Side-chain variants of an antibody Fv against a DUF3168 domain-containing protein

The target was a DUF3168 domain-containing protein: MTIQSEVRAPLATALAGVTASVYQSPPETIIAPACVIVSDSPYMESTLINGAVTKVKINFIISAVVAYNNNAGALDGLEQLCIQILGAMPAGYVVGVVERPTIMNVGTGSFLMSDISVSTYYTQENN

The starting Fv, numbered sequentially along each chain, was: VH: QVQLQESGPGLVKPSETLSLTCTVSGFSVSKNYWHWVRQAPGKGLEWLGVIFPNGLTLYNTPFTSRLTISVDTSKNQFSLKLSSVTAADTAVYYCARADIEYFDHWGQGTLVTVSS VL: EIVLTQSPDFQSVTPKEKVTITCRASQSIYEDVHWYQQKPDQSPKLLIKHASTLLSGIPSRFSGSGSGTDFTLTINSLEAEDAATYYCQQVSELPFTFGQGTKLEIK

A model of the two together, with the target as the first chain:
């Protein structure tokens, strides 16, 4: 049992239900619309320390990304993607805030993006 | 106890639409991951698609233009429609529930034969 | 998509012997592999999740191991009831894919 198998893989699978490409880490090239899973800071916070169990809070940012071709259409598309992401979160996740949309320029292309804070807990028996 | 049962016609003519229903008991069809998997006679398992708790669907690449998966909450059922069938679509069709990624409950399977 | 190749396709085995089935992925899938058993005219049954975690109610003679691209299902002392076809499944990314299956028969 690992964080990859119990947390990251299931999260990516659950988010695959949105109408966007899902990336488990930032890619060199993003194909919009996209949903990018990023480790937050702090990534892990210990919440229970004893001899039998290790429990941590794991923090992610989910970046919703759309192409920025005109203001009205891009913002509406971003909002719809954010709502889809919120609705796709697995049970056991705490969803934080959706940050203000920002523009990201890459080469000749522009993207509109928002970061969504999410967290969950991971428990592993010590021994 | 969760149980899944496939139902529908066992014989479908070529070019028509294959339609199956999975009846769920012991669990709400809402807010779960429901899959369809098929197995041609003497062959291996083939994943067809999923409907997510939020109602959105994802289909395996060869089926994106022909496959529809939907949910009927009033009957606690989910369904599969596969259009424009050929003999290659003859298979045992299974419905399954996933705990996100692994299929912890399967229906009994139902054979659908595509033939004139 | 990720291709899973099982080996062997078919094996005839004597009861009480150790059986090893392998599954190889076309790219790293970490430990995101599940194993299913399918007896004739039955639906598949989940045996092992995440490469090595045995499900409750599955006999301890079954075990799984591996990570990355190479995975193994082991039956330490084969019993007659273990005659079936075994499938590995990757769940690292959609679409989910299955290996082609390994059929075990009892001599």
């Amino acid at each position: 049992m690992t964080i990859q198998s119990e947390v990251r893989a299931p999260l990516a699978t659950a988010l695959a239900g949105v109408t966007a490409s899902v990336y488990q880490s930032p890619p060199e090239t993003i194909i919009a619309p996209a949903c990018v899973i990023v480790s937050d800071s702090p990534y892990m916070e210990s919440t229970l320390i004893n001899g039998a169990v290790t429990k941590v809070k794991i923090n992610f940012i989910i970046s919703a990304v759309v192409a920025y071709n005109n203001n009205a259409g891009a913002l509406d598309g971003l909002e719809q993607l954010c709502i889809q992401i919120l609705g796709a979160m697995p049970a056991g996740y705490v969803v934080g805030v959706v940050e203000r949309p920002t523009i990201m320029n890459v080469g000749t292309g522009s993207f509109l993006m928002s970061d969504i804070s999410v967290s969950t807990y991971y428990t592993q028996e010590n021994n | 106890q969760v149980q899944l049962q496939e139902s529908g016609p066992g014989l479908v003519k070529p070019s028509e639409t294959l339609s199956l229903t999975c009846t769920v008991s012991g669990f709400s069809v809402s807010k779960n991951y429901w899959h369809w998997v098929r197995q041609a006679p003497g062959k291996g398992l083939e994943w067809l698609g999923v409907i997510f708790p939020n109602g959105l669907t994802l289909y395996n690449t060869p089926f994106t233009s022909r496959l529809t998966i939907s949910v009927d909450t009033s009957k606690n059922q989910f369904s599969l429609k596969l259009s424009s069938v050929t003999a290659a679509d003859t298979a045992v069709y299974y419905c399954a529930r996933a705990d996100i990624e692994y299929f912890d409950h399967w229906g009994q399977g139902t054979l659908v034969t595509v033939s004139s | 998509e990720i291709v899973l190749t099982q080996s062997p396709d078919f094996q005839s085995v004597t009861p009480k012997e150790k059986v090893t089935i392998t599954c190889r992925a076309s790219q790293s899938i970490y430990e995101d592999v599940h194993w299913y058993q399918q007896k004739p005219d039955q639906s598949p049954k989940l045996l092992i999740k995440h490469a090595s975690t045995l499900l409750s109610g599955i006999p301890s003679r079954f075990s799984g191991s591996g990570s990355g691209t190479d995975f193994t299902l082991t039956i330490n002392s084969l019993e007659a009831e273990d005659a079936a076809t075994y499938y590995c499944q990757q769940v690292s990314e959609l679409p989910f894919t299955f290996g082609q299956g390994t059929k075990l028969e009892i001599k």

All structures and effects on binding described here were computational predictions, and none was measured.

1. The first step, VL F96T, decreased predicted affinity relative to the starting design, which served as the reference. In CDR-L3, the phenylalanine had rested against target T13, whereas the threonine variant could not be placed reliably on the target. A short, polar side chain probably could not cover the surface that the ring had reached.

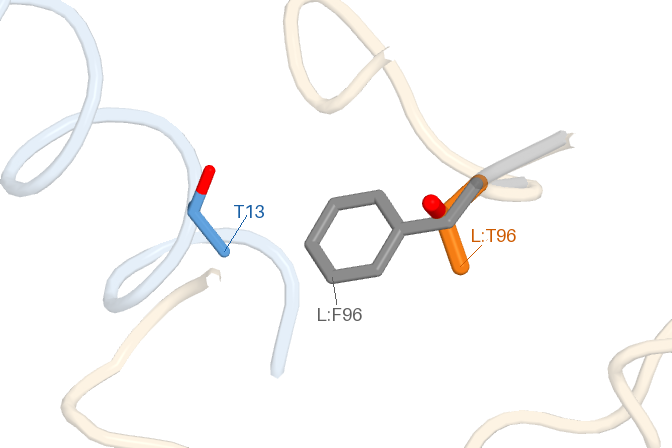
VL F96T beside target T13, with the old side chain in gray, the new one in orange and the target in blue. These views use one predicted model apiece and draw its polar contacts as dashes; the description keeps to bonds found in a majority of the models.

2. VL Y30S, in CDR-L1, was predicted to diminish binding and was set aside. The tyrosine had packed against target Q4, and with serine the bound arrangement was uncertain. Serine retains a hydroxyl but lacks the aromatic ring, which suggested that a broad face against the glutamine was the useful feature.

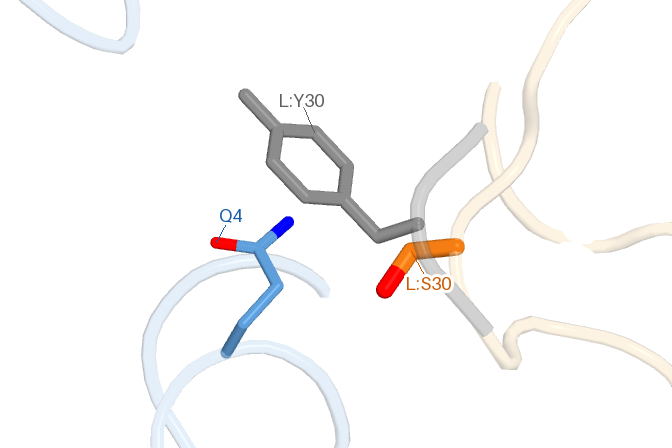
VL Y30S, shown with target Q4.

3. The CDR-H2 edit VH F52L gave a predicted loss. The phenylalanine had lain across target A14, A16 and G17, and no dependable model of the complex emerged with leucine. Such small residues leave a helix surface shallow and accessible, and a flat ring may have covered it better than a branched aliphatic group could.

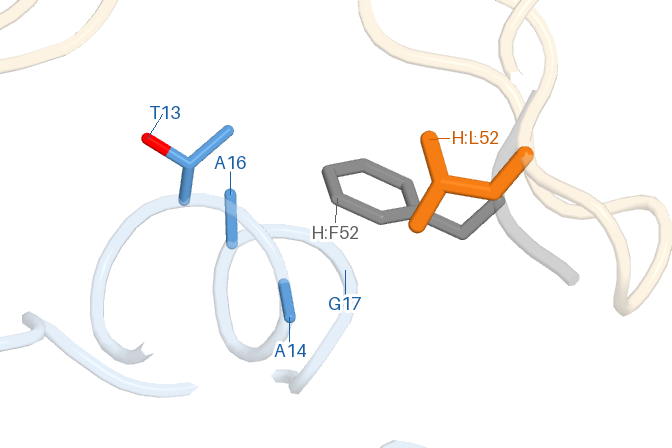
VH F52L with target T13, A14, A16 and G17.

4. Predicted affinity decreased with VL E31A. This CDR-L1 glutamate had formed a hydrogen bond to target T2 and packed against both that residue and target S5. The variant's contacts could not be assigned with confidence, but alanine's methyl group cannot accept a hydrogen bond, so a polar attachment near the target's N terminus was presumably lost.

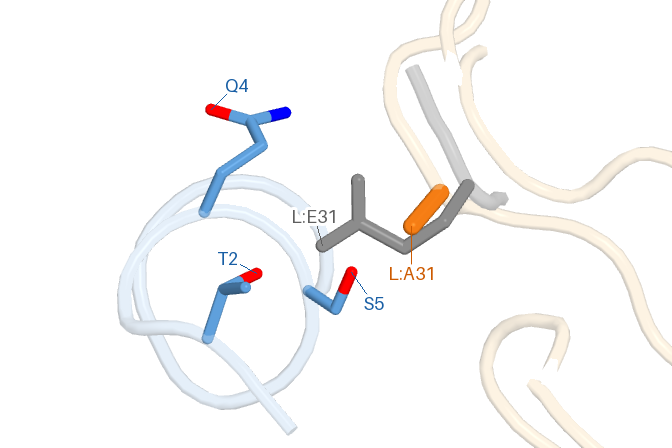
VL E31A near target T2, Q4 and S5.

5. VH N54H, in CDR-H2, was predicted to diminish binding. The asparagine had only grazed target G17, Q84, G87 and A88, and the histidine variant had no well-defined placement. The contacts therefore did not explain the result, although a rigid, polar ring may have been a poor match for this patch of mostly small helical residues.

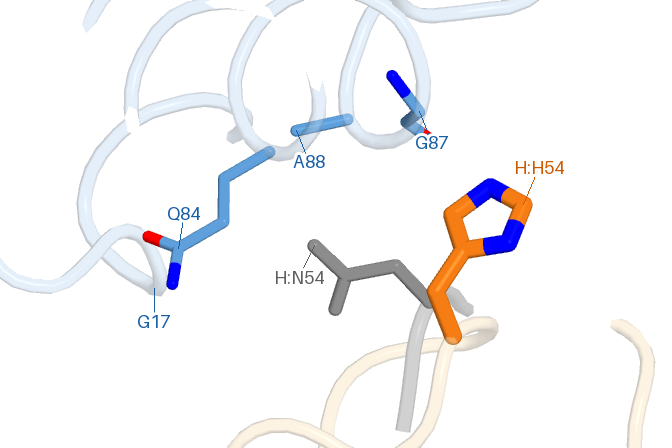
VH N54H with target G17, Q84, G87 and A88.

6. A predicted loss followed VL D32T. The aspartate, in CDR-L1, had been hydrogen-bonded to target Q4, while the threonine complex was too uncertain to interpret. A carboxylate is a good acceptor for a glutamine amide, and the neutral, branched threonine perhaps lacked the reach or geometry to replace it.

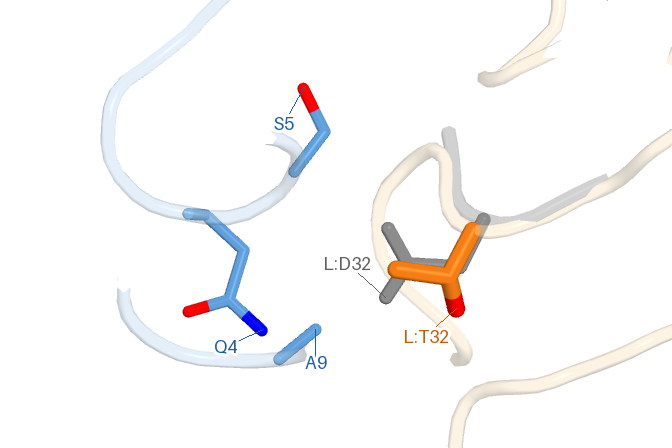
VL D32T alongside target Q4, S5 and A9.

7. With VH L56W, predicted affinity decreased. The leucine in CDR-H2 had sat against target G17 and V18, where a helix gives way to a loop. No reliable binding geometry was obtained with tryptophan, whose large, rigid indole may have been difficult to accommodate at this junction.

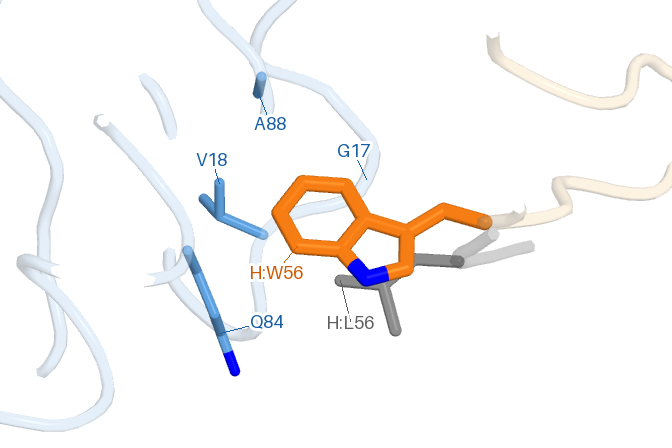
VH L56W with target G17, V18, Q84 and A88.

8. VL L94Y, in CDR-L3, produced a predicted loss, leaving the starting design as the reference. The leucine had made only marginal contact with target T13 and A16, and the tyrosine variant could not be positioned with confidence. Such light contact offered no clear explanation, though the larger ring might have crowded the interface or disturbed its own loop.

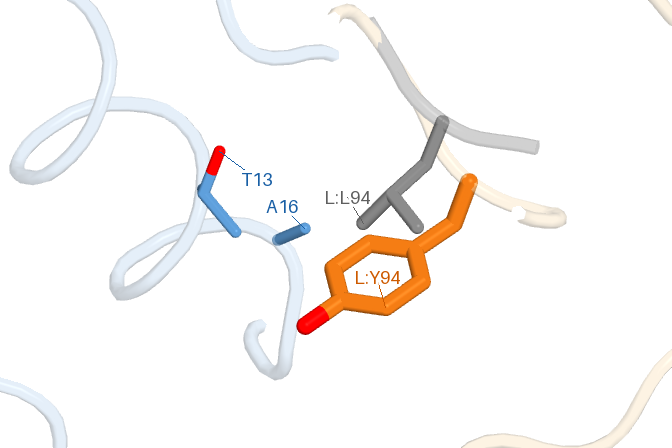
VL L94Y near target T13 and A16.

9. VH N54L brought a large predicted gain and became the new reference. Where asparagine had merely brushed the surface, leucine packed against target Q84, G87 and A88. A nonpolar, aliphatic side chain plausibly suited the exposed glycine backbone, the alanine methyl and the glutamine methylenes better than either asparagine or histidine had. The predicted gain came even though VL E31 stopped packing against target S5 and VL F96 lost its contact with target T13.

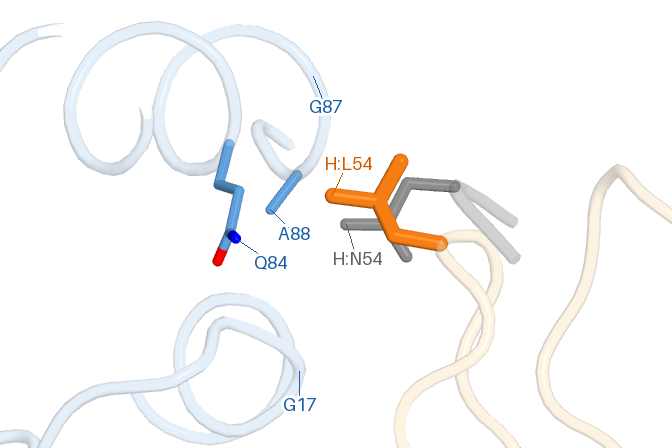
VH N54L with target G17, Q84, G87 and A88.

10. Made on the reference carrying VH L54, the CDR-H1 edit VH Y33N was predicted to diminish binding sharply and was dropped. The tyrosine had scarcely reached target A14 and A88, yet the asparagine variant gave no trustworthy bound structure. Direct contacts did not account for so large an effect. One possibility was that the ring supported neighbouring binder loops.

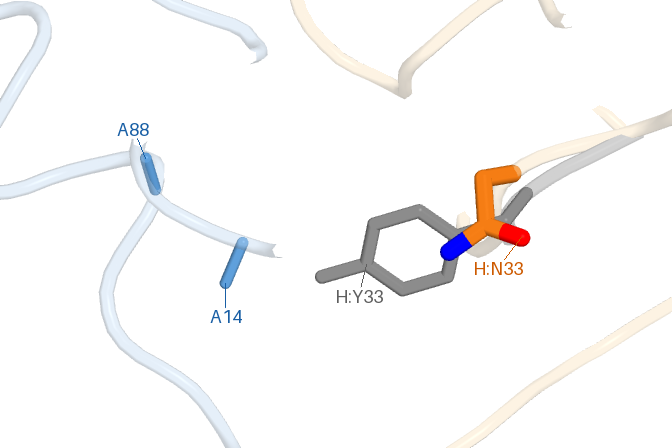
VH Y33N, overlaid on the earlier design's pose, with target A14 and A88.

11. Predicted affinity increased with VH L56K, which was carried forward alongside VH L54. Lysine preserved the packing against target G17 and exchanged leucine's packing against target V18 for hydrogen bonds to the backbone of target A16 and V18. Elsewhere, VH Y33 settled against target A14. Carbonyl groups at the end of a helix often lack partners, so a flexible side chain tipped with an amine probably suited this site better than leucine or tryptophan.

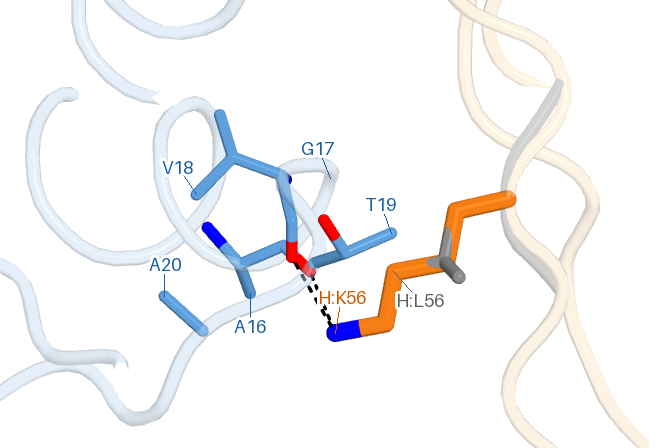
VH L56K beside the target stretch from A16 to A20.

12. VH E101T, in CDR-H3, was predicted to boost binding and joined VH L54 and K56 in the reference. The glutamate had packed against target A9, P10 and T13 and formed a hydrogen bond to the last of these. Threonine kept only the packing against target T13, and the hydrogen bond from VL H50 to target E6 also disappeared. The contacts thus did not explain the gain. A small neutral residue may have avoided the cost of partly burying a charge against a largely nonpolar stretch of helix.

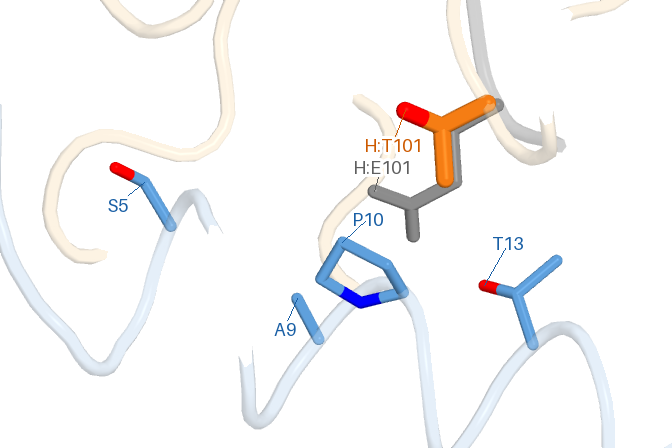
VH E101T with target S5, A9, P10 and T13.

13. VH L54D caused a large predicted loss, so leucine was retained. Its packing against target Q84, G87 and A88 gave way to a glancing contact between aspartate and target G87. VH K56 also lost its hydrogen bonds to the target backbone, and VL E31 no longer packed against target T2. A new hydrogen bond from the VL S92 backbone to target Q24 and renewed packing of VL F96 against target T13 did not compensate. Together with the asparagine and histidine variants, this suggested that the patch facing VH position 54 favored a nonpolar partner.

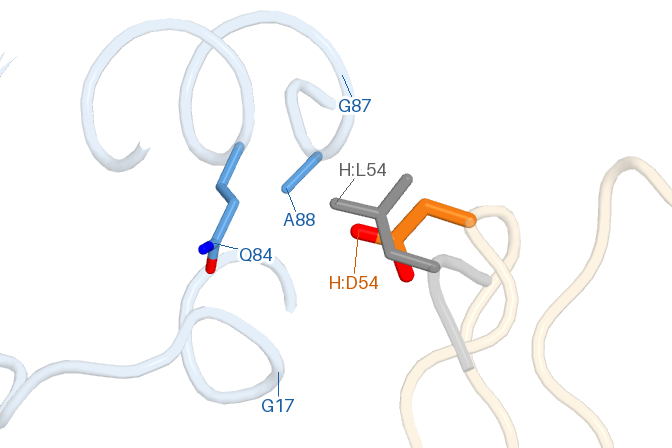
VH L54D with target G17, Q84, G87 and A88.

14. The CDR-H3 edit VH I100P decreased predicted affinity and was not kept. Isoleucine had bridged target P10 and T13 on the helix and target P90 in a loop, whereas proline reached only target P10. Added packing of VH K56 against target V18 and of VH T101 against target P10 did not offset the change. Proline's compact ring was probably too short to span the site, and it may also have constrained the binder's backbone.

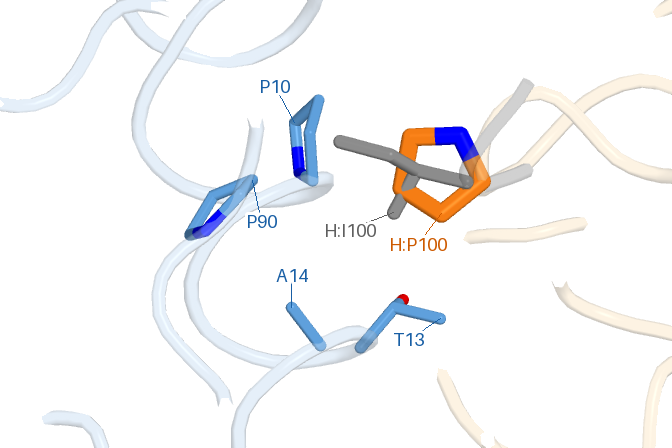
VH I100P among target P10, T13, A14 and P90.

15. VL Y30Q resulted in a predicted loss, and the reference was unchanged. Glutamine packed against target Q4 as tyrosine had, so the contact pattern alone did not distinguish them. Since serine had also fallen short, the aromatic ring seemed to offer a breadth or rigidity that neither polar replacement supplied.

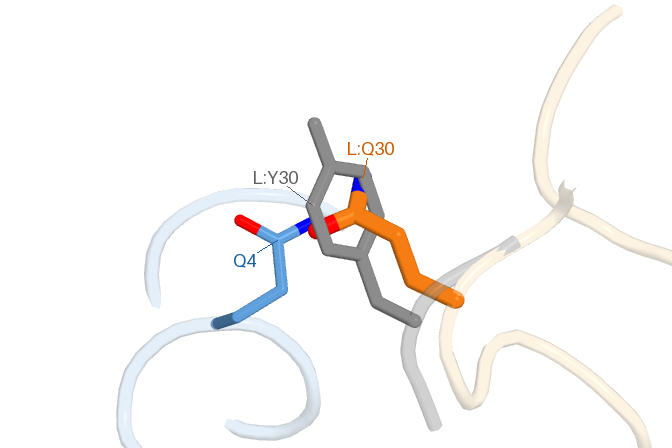
VL Y30Q, shown with target Q4.

The best design overall was the reference established at step 12. It combined VH N54L, L56K and E101T with an unchanged VL, had a confidently modelled interface, and showed a large predicted gain over the start. Its sequence was: VH: QVQLQESGPGLVKPSETLSLTCTVSGFSVSKNYWHWVRQAPGKGLEWLGVIFPLGKTLYNTPFTSRLTISVDTSKNQFSLKLSSVTAADTAVYYCARADITYFDHWGQGTLVTVSS VL: EIVLTQSPDFQSVTPKEKVTITCRASQSIYEDVHWYQQKPDQSPKLLIKHASTLLSGIPSRFSGSGSGTDFTLTINSLEAEDAATYYCQQVSELPFTFGQGTKLEIK

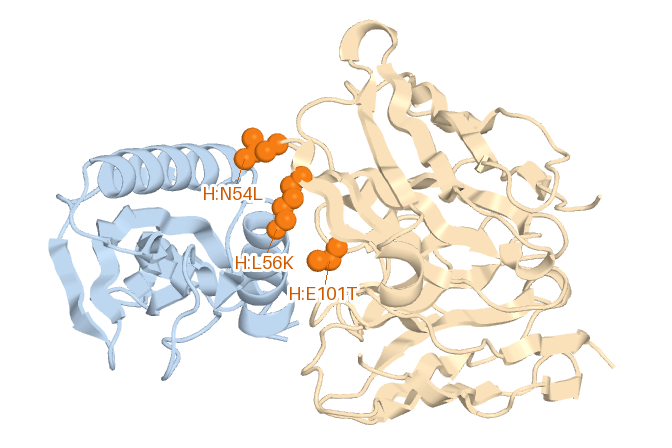
The whole final complex, with the target in pale blue, the binder in pale orange and the side chains that differ from the start as orange spheres.

Taken together, the predictions favored a binder that covered the target's small helical residues with nonpolar side chains and met its exposed polar groups with hydrogen bonds. In CDR-H2, this meant leucine at VH 54 against target Q84, G87 and A88, an aromatic ring at VH 52 over target A16 and G17, and lysine at VH 56 to reach the backbone of target A16 and V18. In CDR-H3, they favored isoleucine at VH 100, spanning target P10, T13 and P90, and a small neutral threonine at VH 101 against target T13. Tyrosine at VH 33, beside target A14, mattered more than its modest contact suggested.

Near the target's N terminus, the predictions favored tyrosine at VL 30 against target Q4, with acidic residues at VL 31 and 32 hydrogen-bonding to target T2 and Q4, respectively. VL H50 bonded to the backbone of target S5 and packed against target S5 and E6, but it was never varied. VL L94 and F96 were each preferred to the one alternative tried in the starting design, although neither was a main contact in the final complex.

The changes most strongly disfavored were an acidic residue at VH 54 and replacement of the VH 33 ring with asparagine. The predictions also argued against trading the other tested aromatics for smaller residues, placing bulky rings at VH 56 or VL 94, removing the CDR-L1 carboxylates, and introducing histidine at VH 54 or proline at VH 100.